Redesigning a nanobody against an ABM domain-containing protein

The surface that this nanobody covered was mostly helical, and it belonged to an ABM domain-containing protein from Actinomycetota. One stretch offered alanines, threonines, a leucine and a glutamate. Another brought a proline, a histidine and side chains of both charges.

The target sequence: MFALLVRFSVRAGHEDAFDTLVAETLAAITTGEPDTIVYASHTQAGEPSVRVFYECYRNHDAFQAHEAAPHTRRFLAERAQHLASPPQVLTLTPVAGAIDGRPLRGDGAAR

The starting nanobody: QVQLQESGGGLVQPGGSLRLSCAASGFSDRNAVLSWVRQAPGEGREWVSFIIPRDDSTYYADSVKGRFTIARDNVKNTLYLLMDSLKSDDTAVYYCAKVDIENGRVAAAYWGQGTQVTVSS

Computed backbone of the complex, before any changes:
Amino acid sequence: MFALLVRFSVRAGHEDAFDTLVAETLAAITTGEPDTIVYASHTQAGEPSVRVFYECYRNHDAFQAHEAAPHTRRFLAERAQHLASPPQVLTLTPVAGAIDGRPLRGDGAAR
Amino acid sequence: QVQLQESGGGLVQPGGSLRLSCAASGFSDRNAVLSWVRQAPGEGREWVSFIIPRDDSTYYADSVKGRFTIARDNVKNTLYLLMDSLKSDDTAVYYCAKVDIENGRVAAAYWGQGTQVTVSS
């Protein structure tokens, strides 16, 4: 498995537009990316203009497929107008996890 | 509950054309993502095309680019897939899908029951 943590600083007043752009991207992920295990946006307490993404892919090839997808390229092209600064990115190697009460595995399937 | 109904599938020769329709009942879909997804026998689902109603942008899988066109009639709340230059590899059940967005979140996803497209010589 391959994972990312991404912190976005959204320009004040752009939060709704940024969240809409993300939701459109996520909708396309749910119909077109079977190997994307998790793609989740979070707010951070006390930080109304911050969004933190957790992303988990079956493997590096799944991540590359996500990055090449038209909806992802659209997101990457359009997000800059809503950001106060470049995103902060942490690349992660998953050690252990569970989803829906089942262990995560390298292929993203619960056993 | 929103119901999606596909129509327009059928048997066609290679090189032929079809127009698929997906009628949605009960709502406007400006805050949605509308898509066509297909599944050939014994295979997983493959996305085909989607449209973002908010800005009318359209996207296609490489396997159909230049041959298929996604379109929407805003008055009728109907999604179309215009398929030209059909190949045997396009044989599949075609599903429309609607993913609603509310407050920056995926709120609901709806799928039709599918329409069969068969391309054979």
């Amino acid at each position: 498995m391959f994972a990312l943590l991404v912190r976005f600083s959204v320009r004040a007043g752009h939060e709704d537009a940024f969240d809409t752009l993300v939701a459109e991207t996520l909708a396309a992920i749910t119909t077109g990316e079977p190997d994307t295990i998790v793609y989740a946006s979070h707010t951070q307490a006390g930080e109304p203009s911050v969004r933190v993404f957790y992303e988990c892919y079956r493997n590096h090839d799944a991540f590359q497929a996500h990055e090449a997808a038209p909806h992802t390229r659209r997101f990457l092209a359009e997000r800059a107008q809503h950001l106060a600064s470049p995103p902060q990115v942490l690349t992660l190697t998953p050690v252990a996890g569970a989803i829906d009460g089942r262990p995560l595995r390298g292929d993203g399937a619960a056993r | 509950q929103v119901q999606l109904q596909e129509s327009g599938g059928g048997l066609v020769q290679p090189g032929g054309s079809l127009r698929l329709s997906c009628a949605a009942s009960g709502f406007s879909d400006r805050n949605a993502v509308l898509s066509w997804v297909r599944q050939a026998p014994g295979e997983g689902r493959e996305w085909v095309s989607f449209i973002i109603p908010r800005d009318d942008s359209t996207y296609y899988a490489d396997s159909v680019k230049g041959r298929f066109t996604i379109a929407r009639d805003n008055v009728k709340n109907t999604l179309y897939l215009l398929m030209d230059s059909l190949k045997s590899d396009d044989t599949a059940v075609y599903y429309c899908a609607k993913v609603d967005i509310e407050n920056g979140r995926v709120a609901a996803a709806y799928w039709g029951q599918g329409t069969q497209v068969t391309v054979s010589s």

Residues were numbered sequentially along each chain, without an antibody scheme. Every structure and every shift in binding came from computation, and none was checked by experiment. Each design was made from the best one so far, the baseline, and displaced it only by scoring above it.

1. We began with Y59P in CDR2, where the tyrosine lay against target P70 and R74 and hydrogen-bonded to the arginine. The design scored about level with the baseline. Proline only grazed P70, but binder S57 picked up a hydrogen bond to R74, which may have offset the loss.

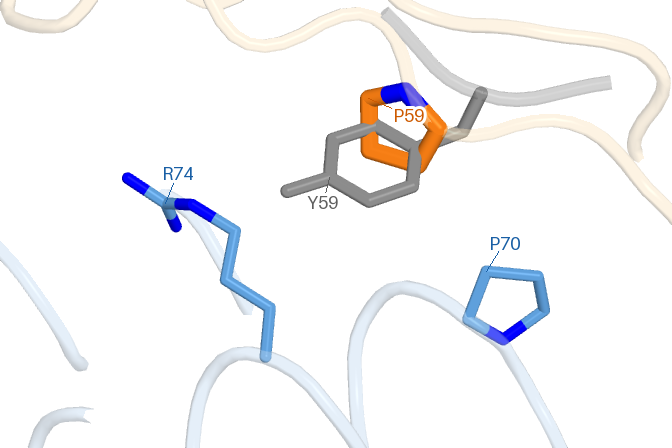
Y59P beside target P70 and R74, with the old side chain gray, the new one orange and target residues blue. In every panel, a dashed line is a polar contact in that particular model; the description keeps to bonds found in a majority of the models.

2. V33D changed a CDR1 valine that rested on target E24 and A27. Predicted binding was far worse, and no reliable bound arrangement emerged. The likely trouble was that aspartate removed a nonpolar contact while bringing a negative charge close to E24.

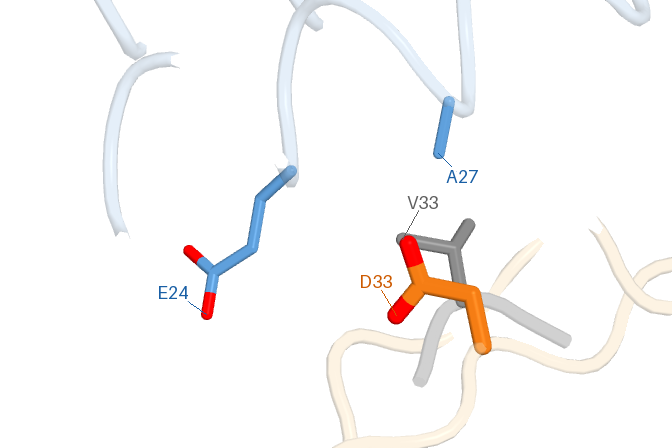
V33D laid onto the earlier design's pose, with target E24 and A27.

3. I52D and Y59W came together in CDR2. The isoleucine had touched target E24 and R74, and the tyrosine P70 and R74. This pair scored far below the baseline and could not be placed with confidence. An acid near E24 was a plausible cause, but so was the bulk of tryptophan.

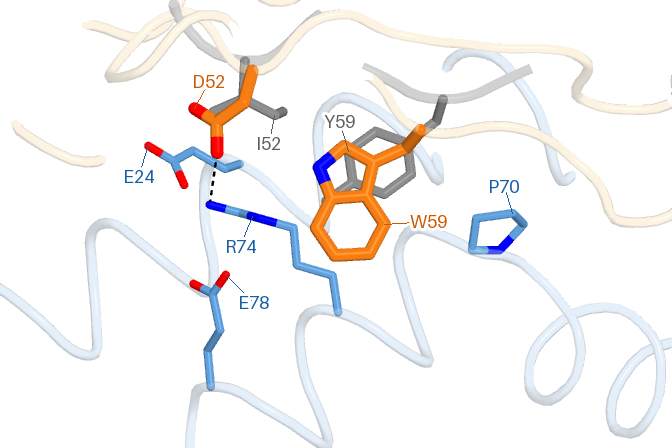
I52D and Y59W among target E24, P70, R74 and E78.

4. I52R put a positive charge where the same isoleucine met target E24 and R74. The design was predicted to bind worse, and its contacts were uncertain. With an acid and a base both adjacent, either charge might have met repulsion that a neutral side chain avoided.

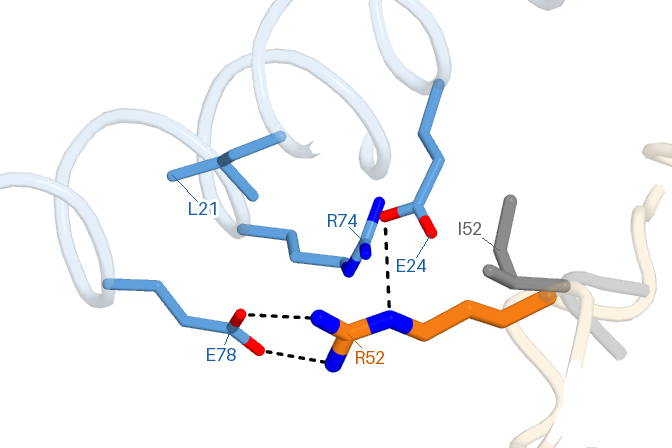
I52R with target L21, E24, R74 and E78.

5. D55T removed a CDR2 aspartate that formed a salt bridge with target R74 while sitting near the like charge of E78. Predicted binding hardly moved. Threonine made no lasting contact, so perhaps losing an attraction and a repulsion together had little net effect.

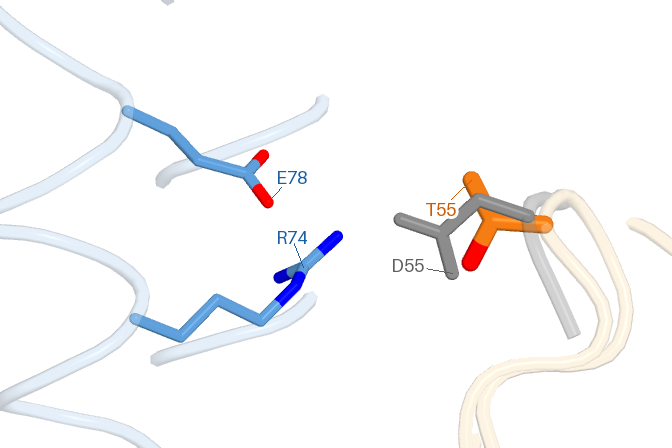
D55T near target R74 and E78.

6. Next came S35R with R54N. The CDR1 serine had just brushed target T31. The CDR2 arginine had touched target T20 and formed a salt bridge with E24, close to the positive R74. The design scored far below the baseline, with no dependable pose. Crowding at position 35 or the change beside E24 could have been responsible.

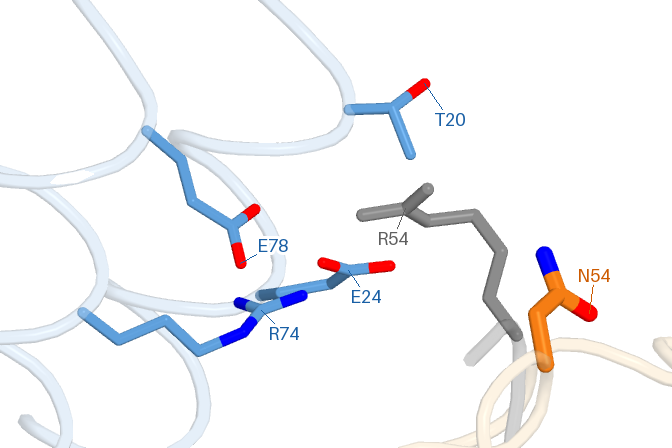
R54N laid onto the earlier design's pose, with target T20, E24, R74 and E78.

7. R54Y replaced that same partner of target E24, while G104P changed a CDR3 glycine that skimmed target D19, T20 and A23. Binding was predicted to be far worse, and the placement was unresolved. Proline may have strained the loop, though its effect could not be separated from the tyrosine's.

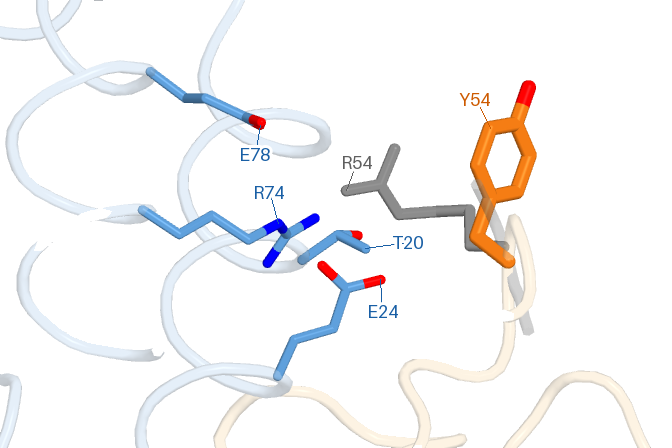
R54Y with target T20, E24, R74 and E78.

8. R54K, made alone, kept the positive charge of the arginine that paired with target E24. It scored below the baseline and gave no trustworthy contacts. Charge alone was apparently insufficient here, and the geometry of the hydrogen-bonding group may have mattered.

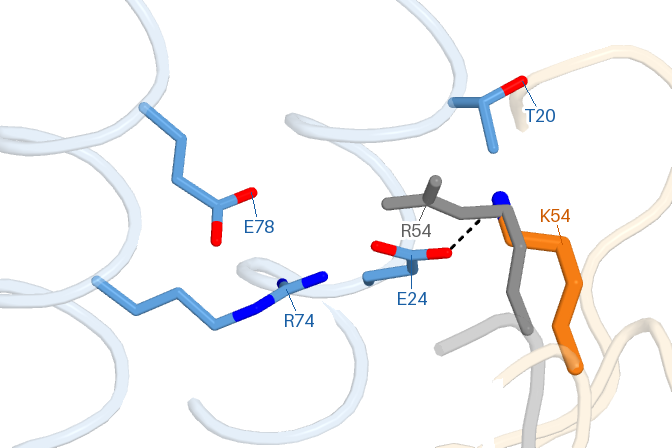
R54K beside target T20, E24, R74 and E78.

9. F50Q exchanged a CDR2 ring lying against target A28 and H71 for a polar amide. The result was a near tie with the baseline. Glutamine retained only the A28 contact, suggesting that the aromatic ring was dispensable.

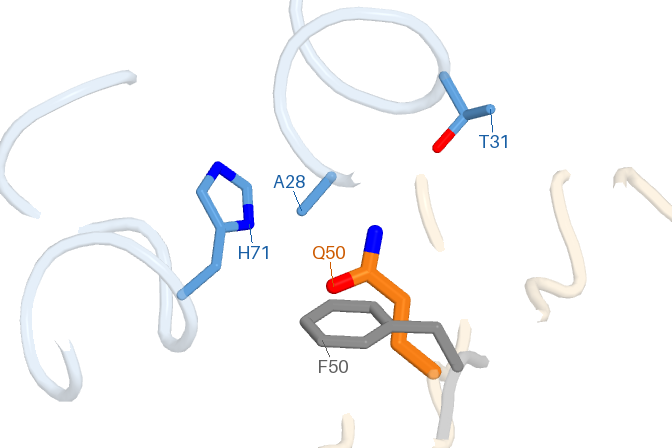
F50Q with target A28, T31 and H71.

10. D56G stripped the side chain from a CDR2 aspartate that had no regular partner on the target. The prediction was essentially unchanged. Glycine found no partner either, as one might expect for a position outside the interface.

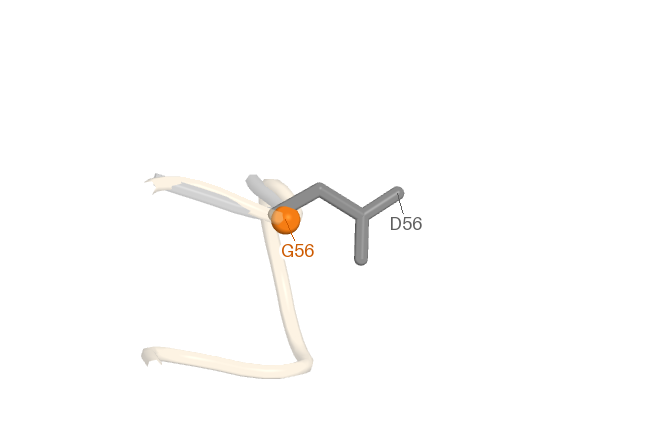
D56G, with no target residue close enough to be drawn.

11. R54I was combined with V106T, changing the arginine that bridged to target E24 and a CDR3 valine that leaned on target L26. The design was predicted to bind worse, and its pose was uncertain. Isoleucine could not hydrogen-bond to E24 and threonine made a nonpolar contact more polar, so either might have contributed. The starting sequence remained the baseline.

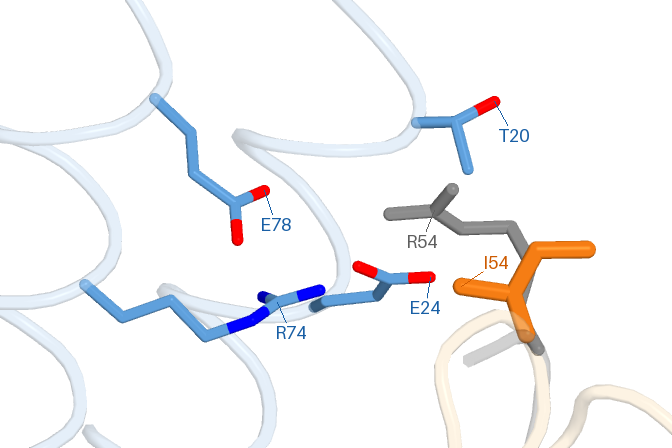
R54I laid onto the earlier design's pose, with target T20, E24, R74 and E78.

12. A109I enlarged a CDR3 alanine that had made no consistent contact with the target. This design scored above the baseline and took its place. Isoleucine reached just far enough to brush target T30 and T31, probably adding some nonpolar contact with their methyl groups.

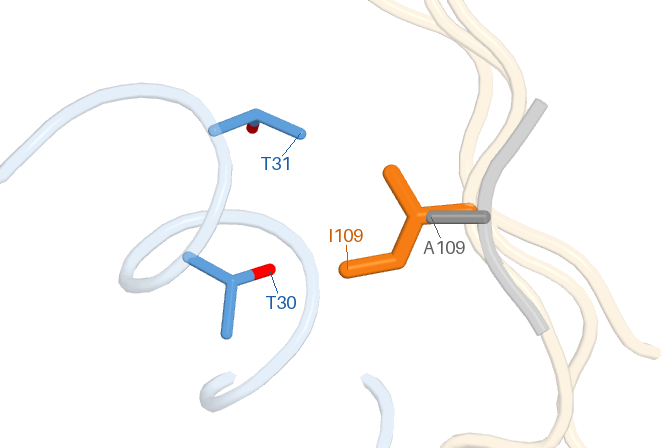
A109I beside target T30 and T31.

13. With A109I carried forward, Y59V removed the ring that lay on target P70 and R74, along with its hydrogen bond. The design scored about the same as the baseline. Valine kept the P70 contact, and binder D55 no longer sat close to target E78, a relief that may have balanced the lost interactions with R74.

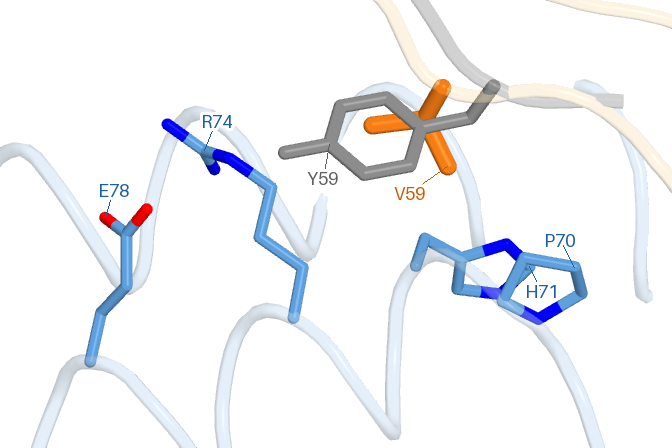
Y59V with target P70, H71, R74 and E78.

14. S35Y enlarged the serine that grazed target T31, and Y59F took the hydroxyl off the tyrosine bonded to target R74. Together they were predicted to bind worse. Binder Y35 pressed on T31 and hydrogen-bonded to it and to the backbone of target A28 and A27, while binder F59 still touched P70 and R74. However, the bond to R74 was gone, and binder W111 lost its contact with T31. Since position 59 had given up that bond harmlessly before, crowding by Y35 seemed the likelier cause, although it was never tested alone.

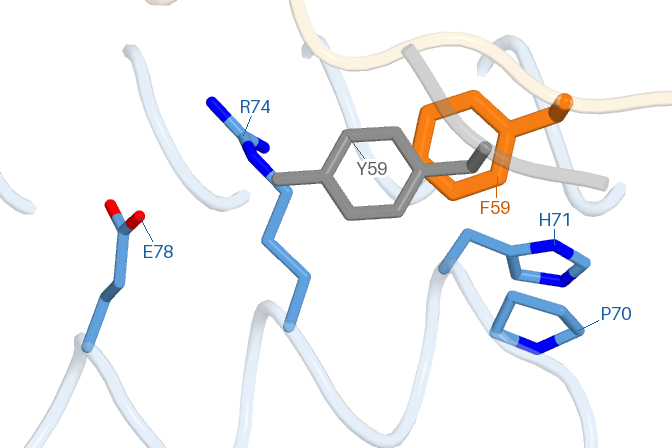
Y59F with target P70, H71, R74 and E78.

15. R54S shortened the arginine, which in this baseline bridged to target E24 and lay near target R74. Predicted binding stayed about even, so arginine was kept. Serine hydrogen-bonded to E24 and binder P53 gained contact with that glutamate, while binder Y59 lost its bond to R74. A well-placed neutral donor, free of repulsion from R74, could apparently stand in for the salt bridge.

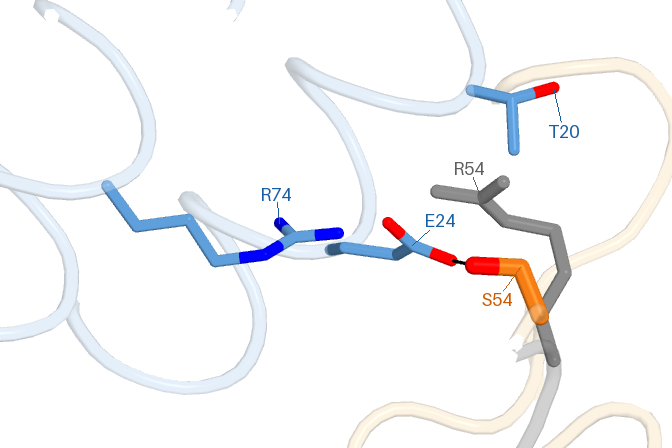
R54S near target T20, E24 and R74.

16. F50E and Y59D turned two CDR2 rings into acids. The phenylalanine had contacted target A28 and H71, and the tyrosine P70 and R74. The pair scored above the baseline, and both replacements were kept. Binder E50 only skimmed A28 and H71, and D59 rested on P70, so direct contacts did not explain the gain. Longer-range attraction to target R73 and R74 was one possibility, but neither replacement could be credited alone.

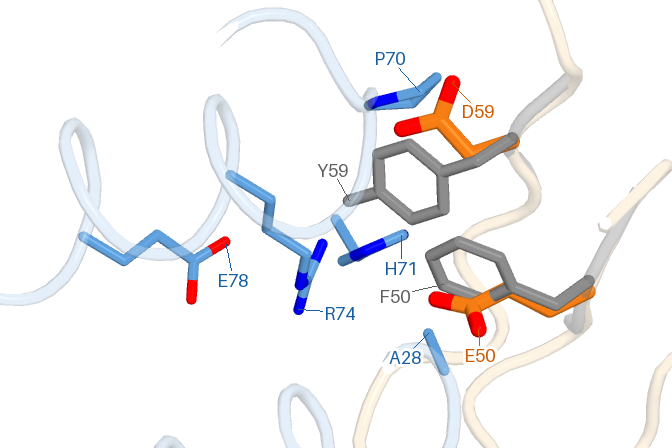
F50E and Y59D with target A28, P70, H71, R74 and E78.

17. V106I added one carbon to the CDR3 valine that touched target L26. The design was predicted to bind better and became the baseline. Isoleucine met the same leucine, presumably filling the space beside it more fully.

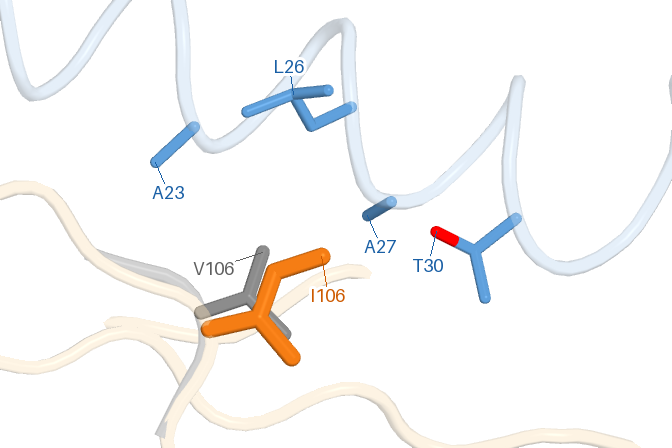
V106I among target A23, L26, A27 and T30.

That design was the best overall. It carried F50E, Y59D, V106I and A109I, had a confidently modelled interface, and was predicted to bind far better than the start.

The final nanobody: QVQLQESGGGLVQPGGSLRLSCAASGFSDRNAVLSWVRQAPGEGREWVSEIIPRDDSTDYADSVKGRFTIARDNVKNTLYLLMDSLKSDDTAVYYCAKVDIENGRIAAIYWGQGTQVTVSS

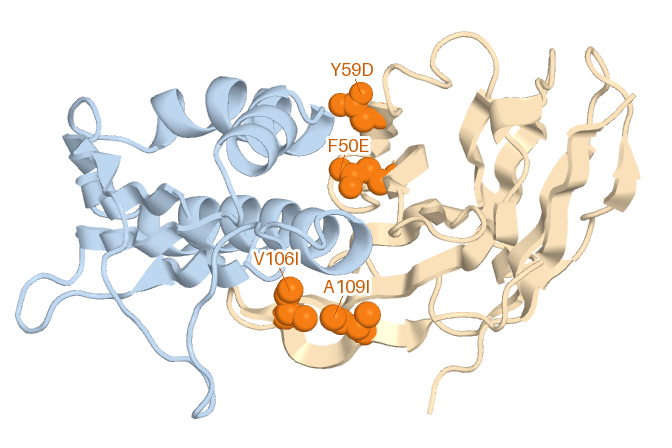
The final complex, with the target pale blue, the binder pale orange and side chains that differ from the start as orange spheres.

So what did this target want from a binder? Along target A23 to T31, the predictions favored nonpolar contact. Binder V33, V99 and I101 covered A23, E24 and A27, while framework V37 and W111 met T31 and W47 spanned A28 and P70. Isoleucine was preferred at binder positions 106 and 109, against target L26 and T30.

Toward the target's arginines, the predictions favored acids at binder positions 50 and 59, taken as a pair, and neither position needed a ring. In the final model binder D62 paired with target R73 and D55 with R74, although D55 had proved replaceable. Around target E24, the favored choices were nonpolar side chains at binder positions 33 and 52, and arginine or serine at 54 to bond with the glutamate.

The predictions argued against aspartate at binder position 33, arginine at 52 and lysine at 54. Aspartate at 52, bulky residues at 35, proline at 104 and threonine at 106 also looked worth avoiding, though less certainly, because each appeared only alongside another replacement.